# Editing a nanobody against YoeB

The target was the endoribonuclease YoeB from Actinomycetota, an RNA-cleaving enzyme. The site combined leucine-rich strands and loops with a neighboring helix that carries positive charge.

Target sequence: MRLVFTPRGWKDYVWWQANDRATLKRINRLIDDALRDPTTGIGKPEPLRHLLAGCWSRRIDEEHRLVYLVDGEDLIVLQARYHYEA

Starting nanobody: EVQLVESGGGVVQPGGSLRLSCAASGFTLSLYFNYWYRQAAGIERELIASIIGSVPPYYVDSVKGRFTISRDNSENTMYLQMNSLRAEDTGLYYCAAGQLGPPGMQVYWGQGTLVTVSS

Folding the sequences together gives this model.
């Protein structure tokens, strides 16, 4: 499965790289686990609803979520900072 | 300029079919969440169908099995095939496109196309 970042996903990822490497290590573990199995694993994977139907969320911490979807062979990271408004 | 333009609305008898189109310009539909909403008189718009990438589409229960959302990336256009139409399907149909940004989802709207199912 290929790893793909949207512009927002990449901006968030780079923000963590520059500002909080401990949190980036957790994000990397979440991404690796999502690549192995998009729907089960660490971070309490949850399917999203309504406007984000088709996407999944994993918990980075109380404030931040990893939002992603699977499109064919691609795991697409849409967001890795802040909460989504579902 | 970002623009969504719906077409294909009209008057149809119960049990009939219509195909709505939503042509996008100024952005690439496949990079956005794609939605169809409808609005009956006196009611708020309701999400009825959505598609993102190659993920199986979402439908609300009231249209599931009767409506099919699809997208043609080469034409930058999405569609709503509506079969087995009922009087309660009458309303103004909007296409919409969404993108995650700070804060939350940014949504662009079409102007709507009218569907009337006459009994």
């Amino acid at each position: 499965m290929r790893l793909v970042f949207t512009p927002r996903g990449w901006k968030d990822y780079v923000w963590w790289q520059a500002n909080d490497r401990a949190t980036l290590k957790r994000i990397n573990r979440l991404i690796d686990d999502a690549l192995r199995d998009p729907t089960t694993g660490i971070g309490k994977p949850e399917p999203l609803r309504h406007l984000l139907a088709g996407c999944w969320s994993r918990r980075i911490d109380e404030e931040h979520r990893l939002v992603y979807l699977v499109d064919g062979e691609d795991l697409i990271v849409l967001q890795a900072r802040y909460h989504y408004e579902a | 300029e970002v623009q969504l333009v719906e077409s294909g609305g009209g008057v149809v008898q119960p049990g009939g079919s219509l195909r709505l189109s939503c042509a996008a310009s100024g952005f690439t539909l496949s990079l956005y969440f794609n939605y169809w909403y409808r609005q009956a008189a006196g009611i708020e718009r309701e999400l009825i169908a959505s598609i993102i990438g190659s993920v199986p589409p979402y439908y609300v229960d009231s249209v599931k099995g009767r409506f099919t959302i699809s997208r043609d990336n080469s034409e930058n256009t999405m569609y709503l095939q509506m079969n087995s139409l009922r009087a309660e399907d009458t309303g103004l149909y909007y296409c919409a496109a969404g993108q995650l940004g700070p804060p939350g989802m940014q949504v662009y709207w079409g102007q709507g196309t009218l569907v009337t199912v006459s009994s």

At the start, the nanobody's Phe33 rested against target Leu52, Cys55 and Leu78, while its Tyr35 hydrogen-bonded to the backbone of target Leu51. Residues are numbered sequentially along each chain, not by an antibody scheme.

Every structure and binding outcome here was computed rather than measured. In each round, a script edited the best nanobody so far, called the template.

## Round 1

Glycine 53 went to isoleucine and proline 102 to tyrosine. The originals only grazed target Asp71 and Arg8, respectively. With these edits, predicted binding appeared diminished. The variant had no reliable placement, so its contacts could not explain why.

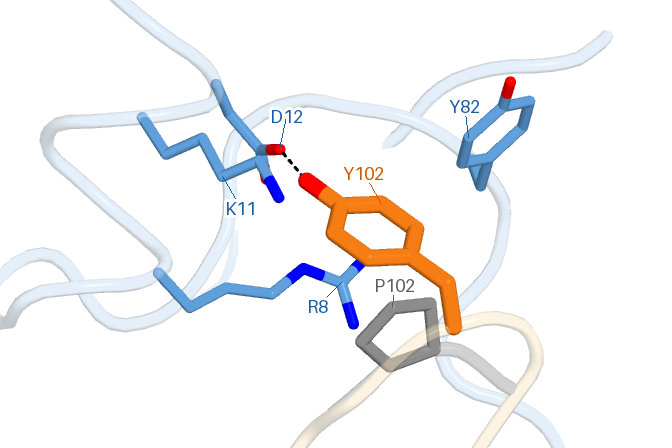
Proline 102 (gray) to tyrosine (orange), with target Arg8, Lys11, Asp12 and Tyr82 in blue. In every panel, a dashed line is a polar contact in that particular model; the text goes by what most predictions agree on, which may be fewer bonds.

## Round 2

Glycine 53, at the edge of target Asp71, went to histidine, and methionine 105, against target Leu51 and Leu52, to tyrosine. Carrying both, the binder was predicted to attach far less firmly. Its position was uncertain, but rigid rings may have fitted poorly where glycine and a flexible chain had been.

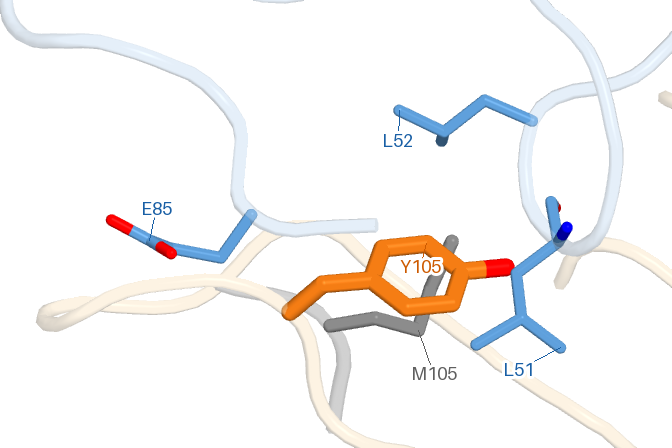
Methionine 105 to tyrosine, with target Leu51, Leu52 and Glu85.

## Round 3

Serine 54, hydrogen-bonded to target Asp71 and Gly72, went to threonine. Leucine 100, against target Leu52 and Leu78, went to isoleucine. Computationally, this binder bound unfavorably compared with the template. No dependable structure emerged, though branching next to the backbone may have strained either loop.

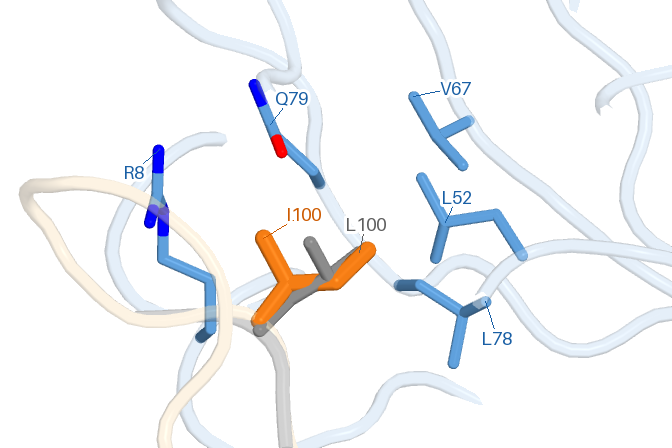
Leucine 100 to isoleucine, with target Leu52, Leu78 and Gln79.

## Round 4

Phenylalanine 33, against target Leu52, Cys55 and Leu78, went to tryptophan. Serine 50, which skimmed target His50 and Ala53, went to threonine. What these edits did, basically, was sharply reduce predicted binding. The contacts were unresolved, but tryptophan may have been too large for that patch.

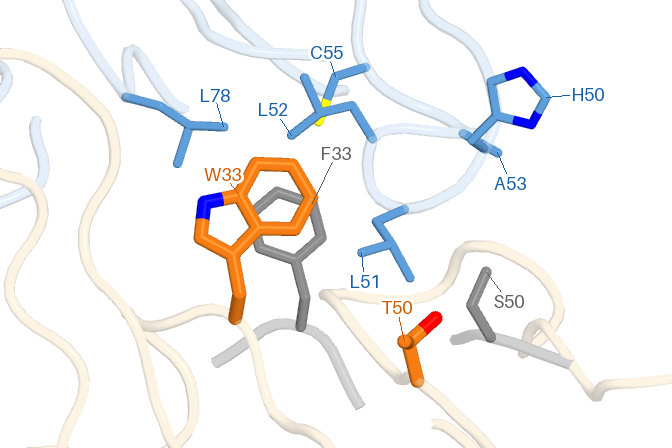
Phenylalanine 33 to tryptophan and serine 50 to threonine, with target His50, Leu52, Cys55 and Leu78.

## Round 5

Serine 50 again went to threonine, and leucine 100, beside target Leu52 and Leu78, to aspartate. In their presence, modelled binding appeared greatly diminished. The model was inconclusive about contacts, though putting a charge among leucines is generally costly.

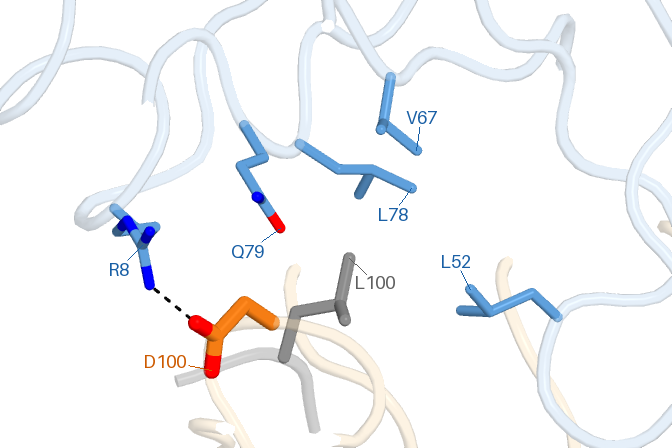
Leucine 100 to aspartate, with target Leu52, Val67 and Leu78.

## Round 6

Leucine 100, on those same target leucines, went to isoleucine, and glycine 101, which brushed target Arg8, to leucine. The binder carrying them was expected to attach much less firmly. Without a trustworthy structure, neither edit could be singled out.

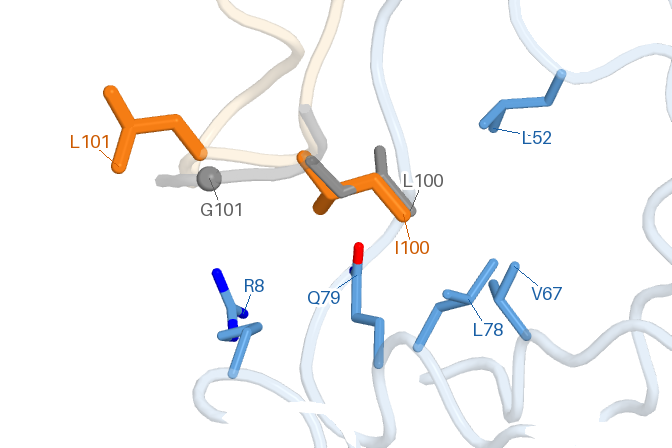
Leucine 100 to isoleucine and glycine 101 to leucine, with target Arg8, Leu52 and Leu78.

## Round 7

Valine 55, against target Gly54, went to isoleucine, and proline 102, near target Arg8, to aspartate. Computationally, the variant bound less favorably than the template. Its placement was unclear, but isoleucine may have crowded the target's loop.

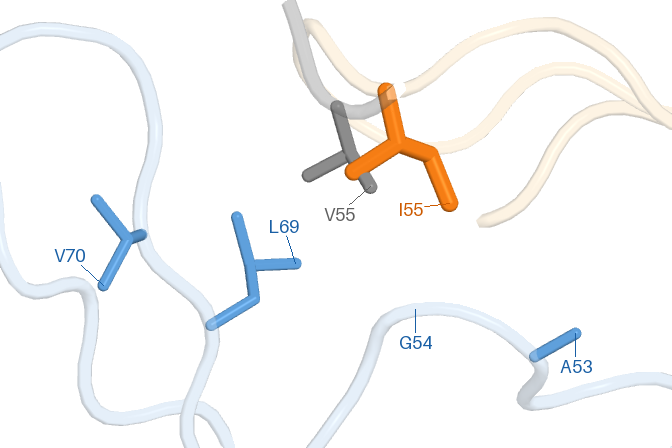
Valine 55 to isoleucine, with target Ala53, Gly54 and Leu69.

## Round 8

Serine 54, bonded to target Asp71 and Gly72, went to asparagine, and leucine 100, against target Leu52 and Leu78, to arginine. The basic effect was a large drop in predicted binding. No convincing arrangement emerged, but disrupted hydrogen bonds or a buried charge could have contributed.

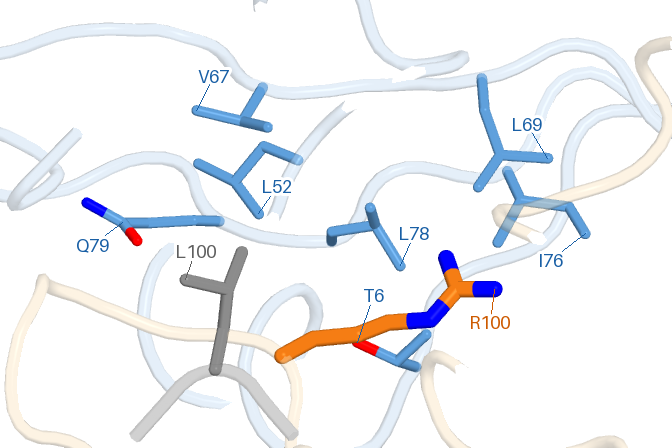
Leucine 100 to arginine, laid onto the template's pose, with target Leu52, Leu69 and Leu78.

## Round 9

Leucine 31 went to arginine, serine 54 to threonine and methionine 105 to leucine. The first had no lasting contact, the second bonded to target Asp71 and Gly72, and the third touched target Leu51 and Leu52. With all three, predicted binding appeared much diminished. The structure was uncertain, leaving the two interface edits as the likelier causes.

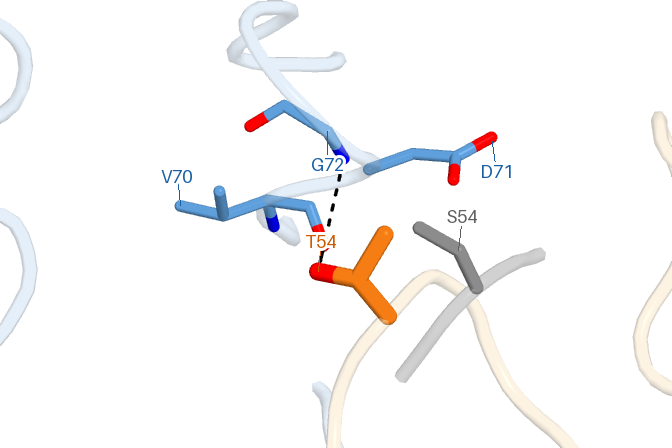
Serine 54 to threonine, with target Val70, Asp71 and Gly72.

## Round 10

Glycine 53, near target Asp71, went to leucine, and tyrosine 58, against target Ala53, to histidine. Carrying these, the binder was predicted to attach less firmly. It could not be placed reliably, but this was another loss involving a bulky replacement for its Gly53.

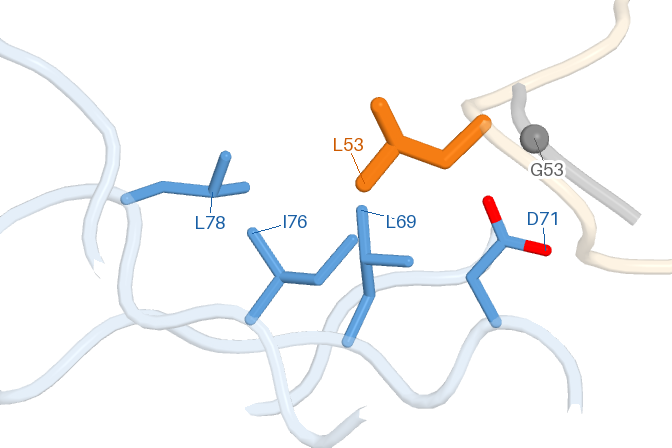
Glycine 53 to leucine, laid onto the template's pose, with target Leu69, Asp71 and Ile76.

## Round 11

Valine 55 went to alanine, tyrosine 58 to asparagine and proline 103 to glutamate. The first two rested on target Gly54 and Ala53, respectively, and the proline grazed target Glu85. Computationally, this binder bound favorably compared with the template, and replaced it.

Its Ala55 and Asn58 kept those partners, Glu103 found no stable one, and Leu100 lost touch with target Leu52. Smaller side chains may have suited the target's loop, though no edit was tested alone.

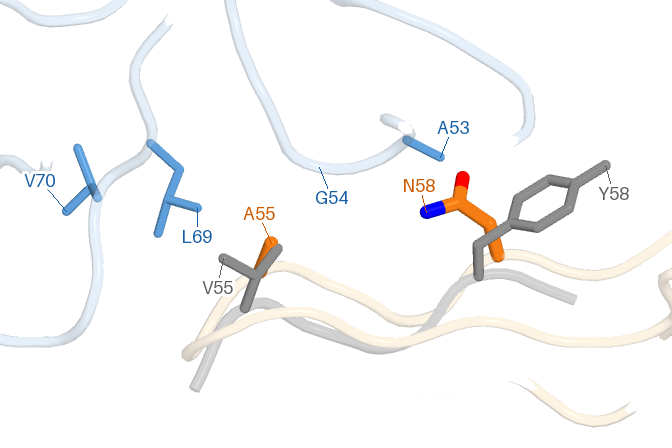
Valine 55 to alanine and tyrosine 58 to asparagine, with target Ala53 and Gly54.

## Round 12

Isoleucine 52, against target Gly54 and Leu69, went to tryptophan, and leucine 100, now against target Gln79, to asparagine. What the pair did was reduce predicted binding.

The tryptophan met target Leu69 and Asp71, while the asparagine touched target Arg8 and bonded to the backbone of target Leu78. Despite gains elsewhere, binder Ser54 lost its bond to target Gly72, suggesting that the large ring displaced its loop.

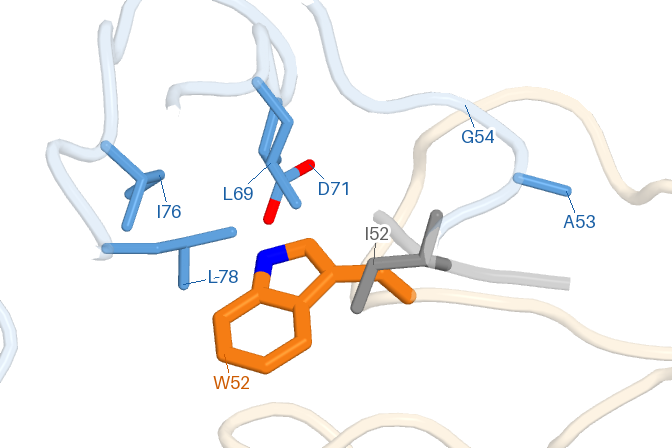
Isoleucine 52 to tryptophan, with target Gly54, Leu69 and Asp71.

## Round 13

Serine 54, bonded to target Asp71 and Gly72, went to proline, and leucine 100, against target Gln79, to tyrosine. In their presence, modelled binding appeared severely diminished.

The binder shifted. The tyrosine made broad contact, including with target Tyr82, His83 and Tyr84, but the proline lay against target Ile76 without serine's hydrogen bonds. The added packing apparently could not compensate.

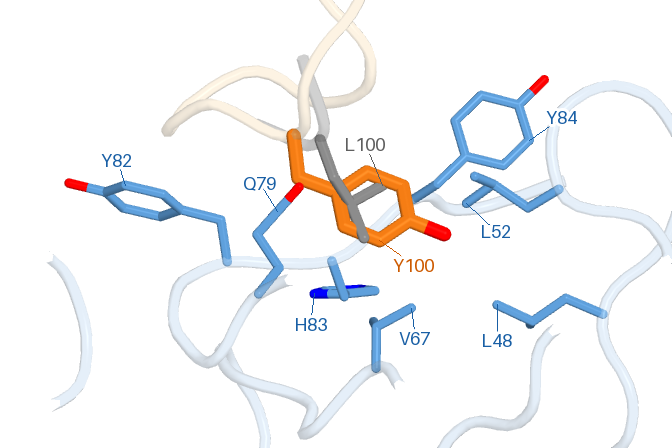
Leucine 100 to tyrosine, the old binder laid onto the new pose, with target Gln79, Tyr82 and Tyr84.

## Round 14

Glycine 53, near target Asp71, went to tyrosine, and leucine 100, against target Gln79, to phenylalanine. With both rings, the binder was expected to attach less firmly.

The tyrosine reached target Leu69, Ile76 and Leu78, and the phenylalanine target Leu52, Leu78 and Gln79. However, neighboring binder residues lost their hold on target Gly54 and Gly72, perhaps pushed away by the bulk.

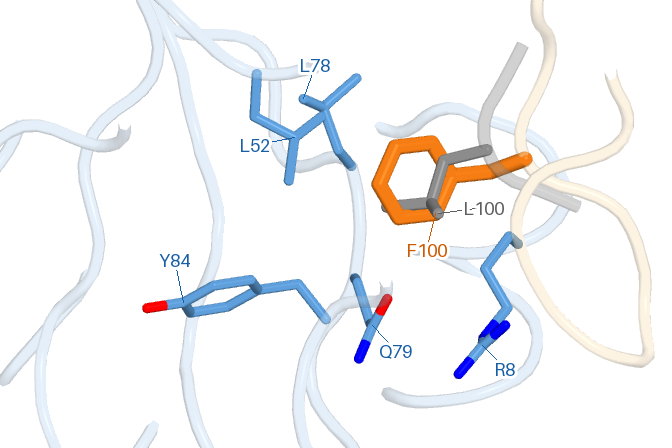
Leucine 100 to phenylalanine, with target Leu52, Leu78 and Gln79.

## Round 15

Leucine 31, without a regular partner, went to arginine, and isoleucine 52, against target Gly54 and Leu69, to valine. Computationally, the variant bound more favorably and became the template.

The arginine stayed unengaged, and the valine kept both contacts. Binder Ser54 traded its backbone bond to target Asp71 for one to the backbone of target Val70. The smaller valine may have let the loop settle, although arginine could also have contributed.

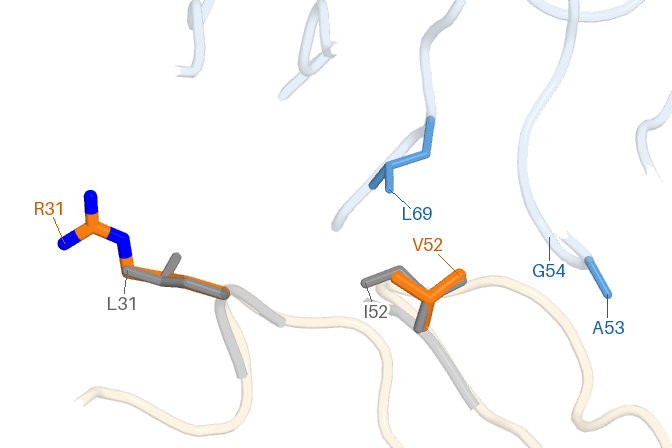
Isoleucine 52 to valine and leucine 31 to arginine, with target Ala53, Gly54 and Leu69.

## Round 16

Glycine 53, skimming target Leu69, Val70 and Asp71, went to histidine. Glycine 101, whose backbone now bonded to target Arg8, went to glutamine. What this did, basically, was cut predicted binding steeply.

The histidine pressed on target Leu69 and Asp71, but the backbone bonds to target Val70 and Arg8 disappeared. Both binder loops may have been unseated.

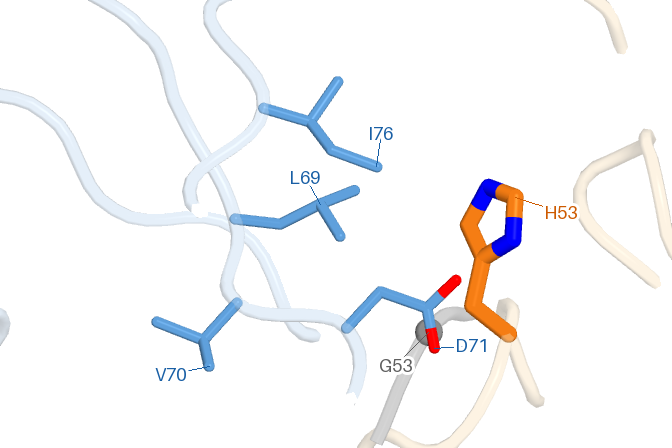
Glycine 53 to histidine, with target Leu69, Val70 and Asp71.

## Round 17

Serine 54, bonded to target Val70 and Gly72, went to threonine. Glycine 98, without a consistent contact, went to alanine, and glycine 101, bonded to target Arg8, to asparagine. With these edits, predicted binding appeared diminished.

The threonine bonded to target Asp71 instead, the alanine met target Leu51, and the asparagine only brushed target Arg8. The lost hydrogen bonds probably outweighed the gains.

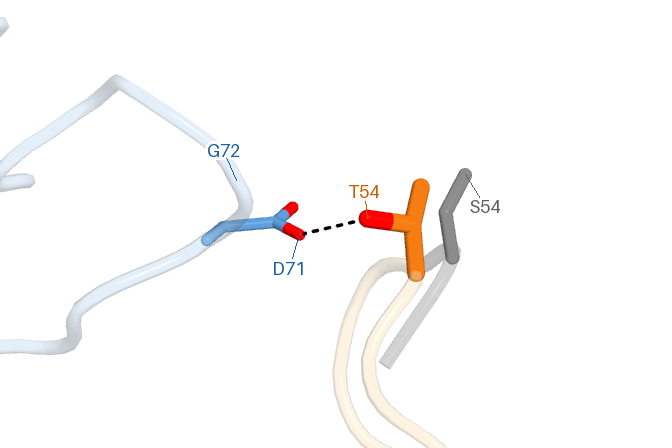
Serine 54 to threonine, the old binder laid onto the new pose, with target Asp71 and Gly72.

## Round 18

Glycine 101, bonded to target Arg8, went to leucine, and proline 102, grazing target Arg8 and Lys11, to aspartate. Carrying both, the binder was predicted to attach more firmly, and became the template.

Both new residues bonded to target Arg8 through their backbones, and the aspartate formed a salt bridge with target Lys11. Matching the helix's positive charge plausibly helped. Each edit had earlier appeared in a losing pair, so a loss need not count against every edit involved.

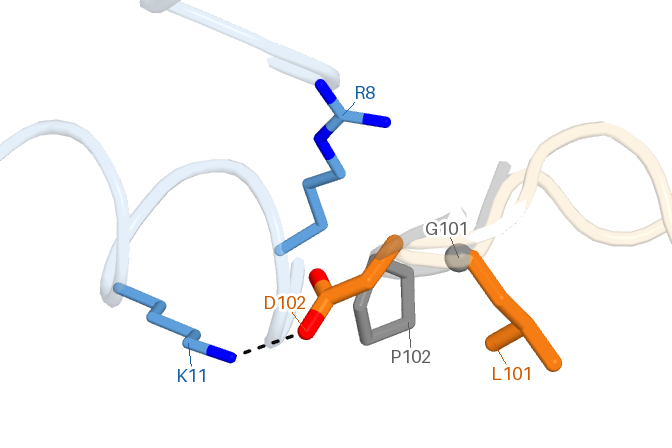
Proline 102 to aspartate and glycine 101 to leucine, with target Arg8 and Lys11.

## What YoeB wants from a binder

The best design came from round 18: EVQLVESGGGVVQPGGSLRLSCAASGFTLSRYFNYWYRQAAGIERELIASIVGSAPPNYVDSVKGRFTISRDNSENTMYLQMNSLRAEDTGLYYCAAGQLLDEGMQVYWGQGTLVTVSS

It carried Arg31, Val52, Ala55, Asn58, Leu101, Asp102 and Glu103. It was predicted to bind far better than the start, with a confidently modelled interface.

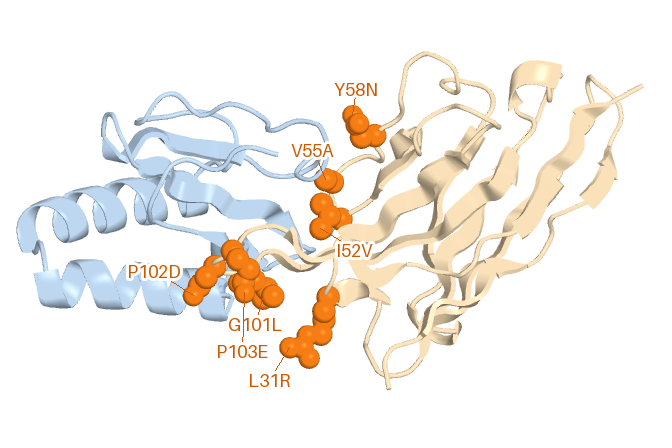
The final complex, with the target pale blue, the binder pale orange and changed side chains as orange spheres.

Because edits always came in groups, preferences at single positions remain inferences. The predictions favored keeping the binder's aromatic Phe33 and Tyr35 and flexible Met105 over the hydrophobic patch around target Leu51 and Leu52. They also favored its Leu100, which ended against target Tyr84. Every variant replacing it fared worse.

Along target Ala53, Gly54 and Leu69 to Gly72, the predictions favored compact binder residues: Val52, Gly53, Ala55 and Asn58, with Ser54 supplying hydrogen bonds. At the helix, they favored backbone bonds to target Arg8 and an acidic side chain facing target Lys11. They disfavored added bulk at binder positions 33, 52, 53 and 55, replacement of its Ser54, and new packing gained at the expense of established hydrogen bonds.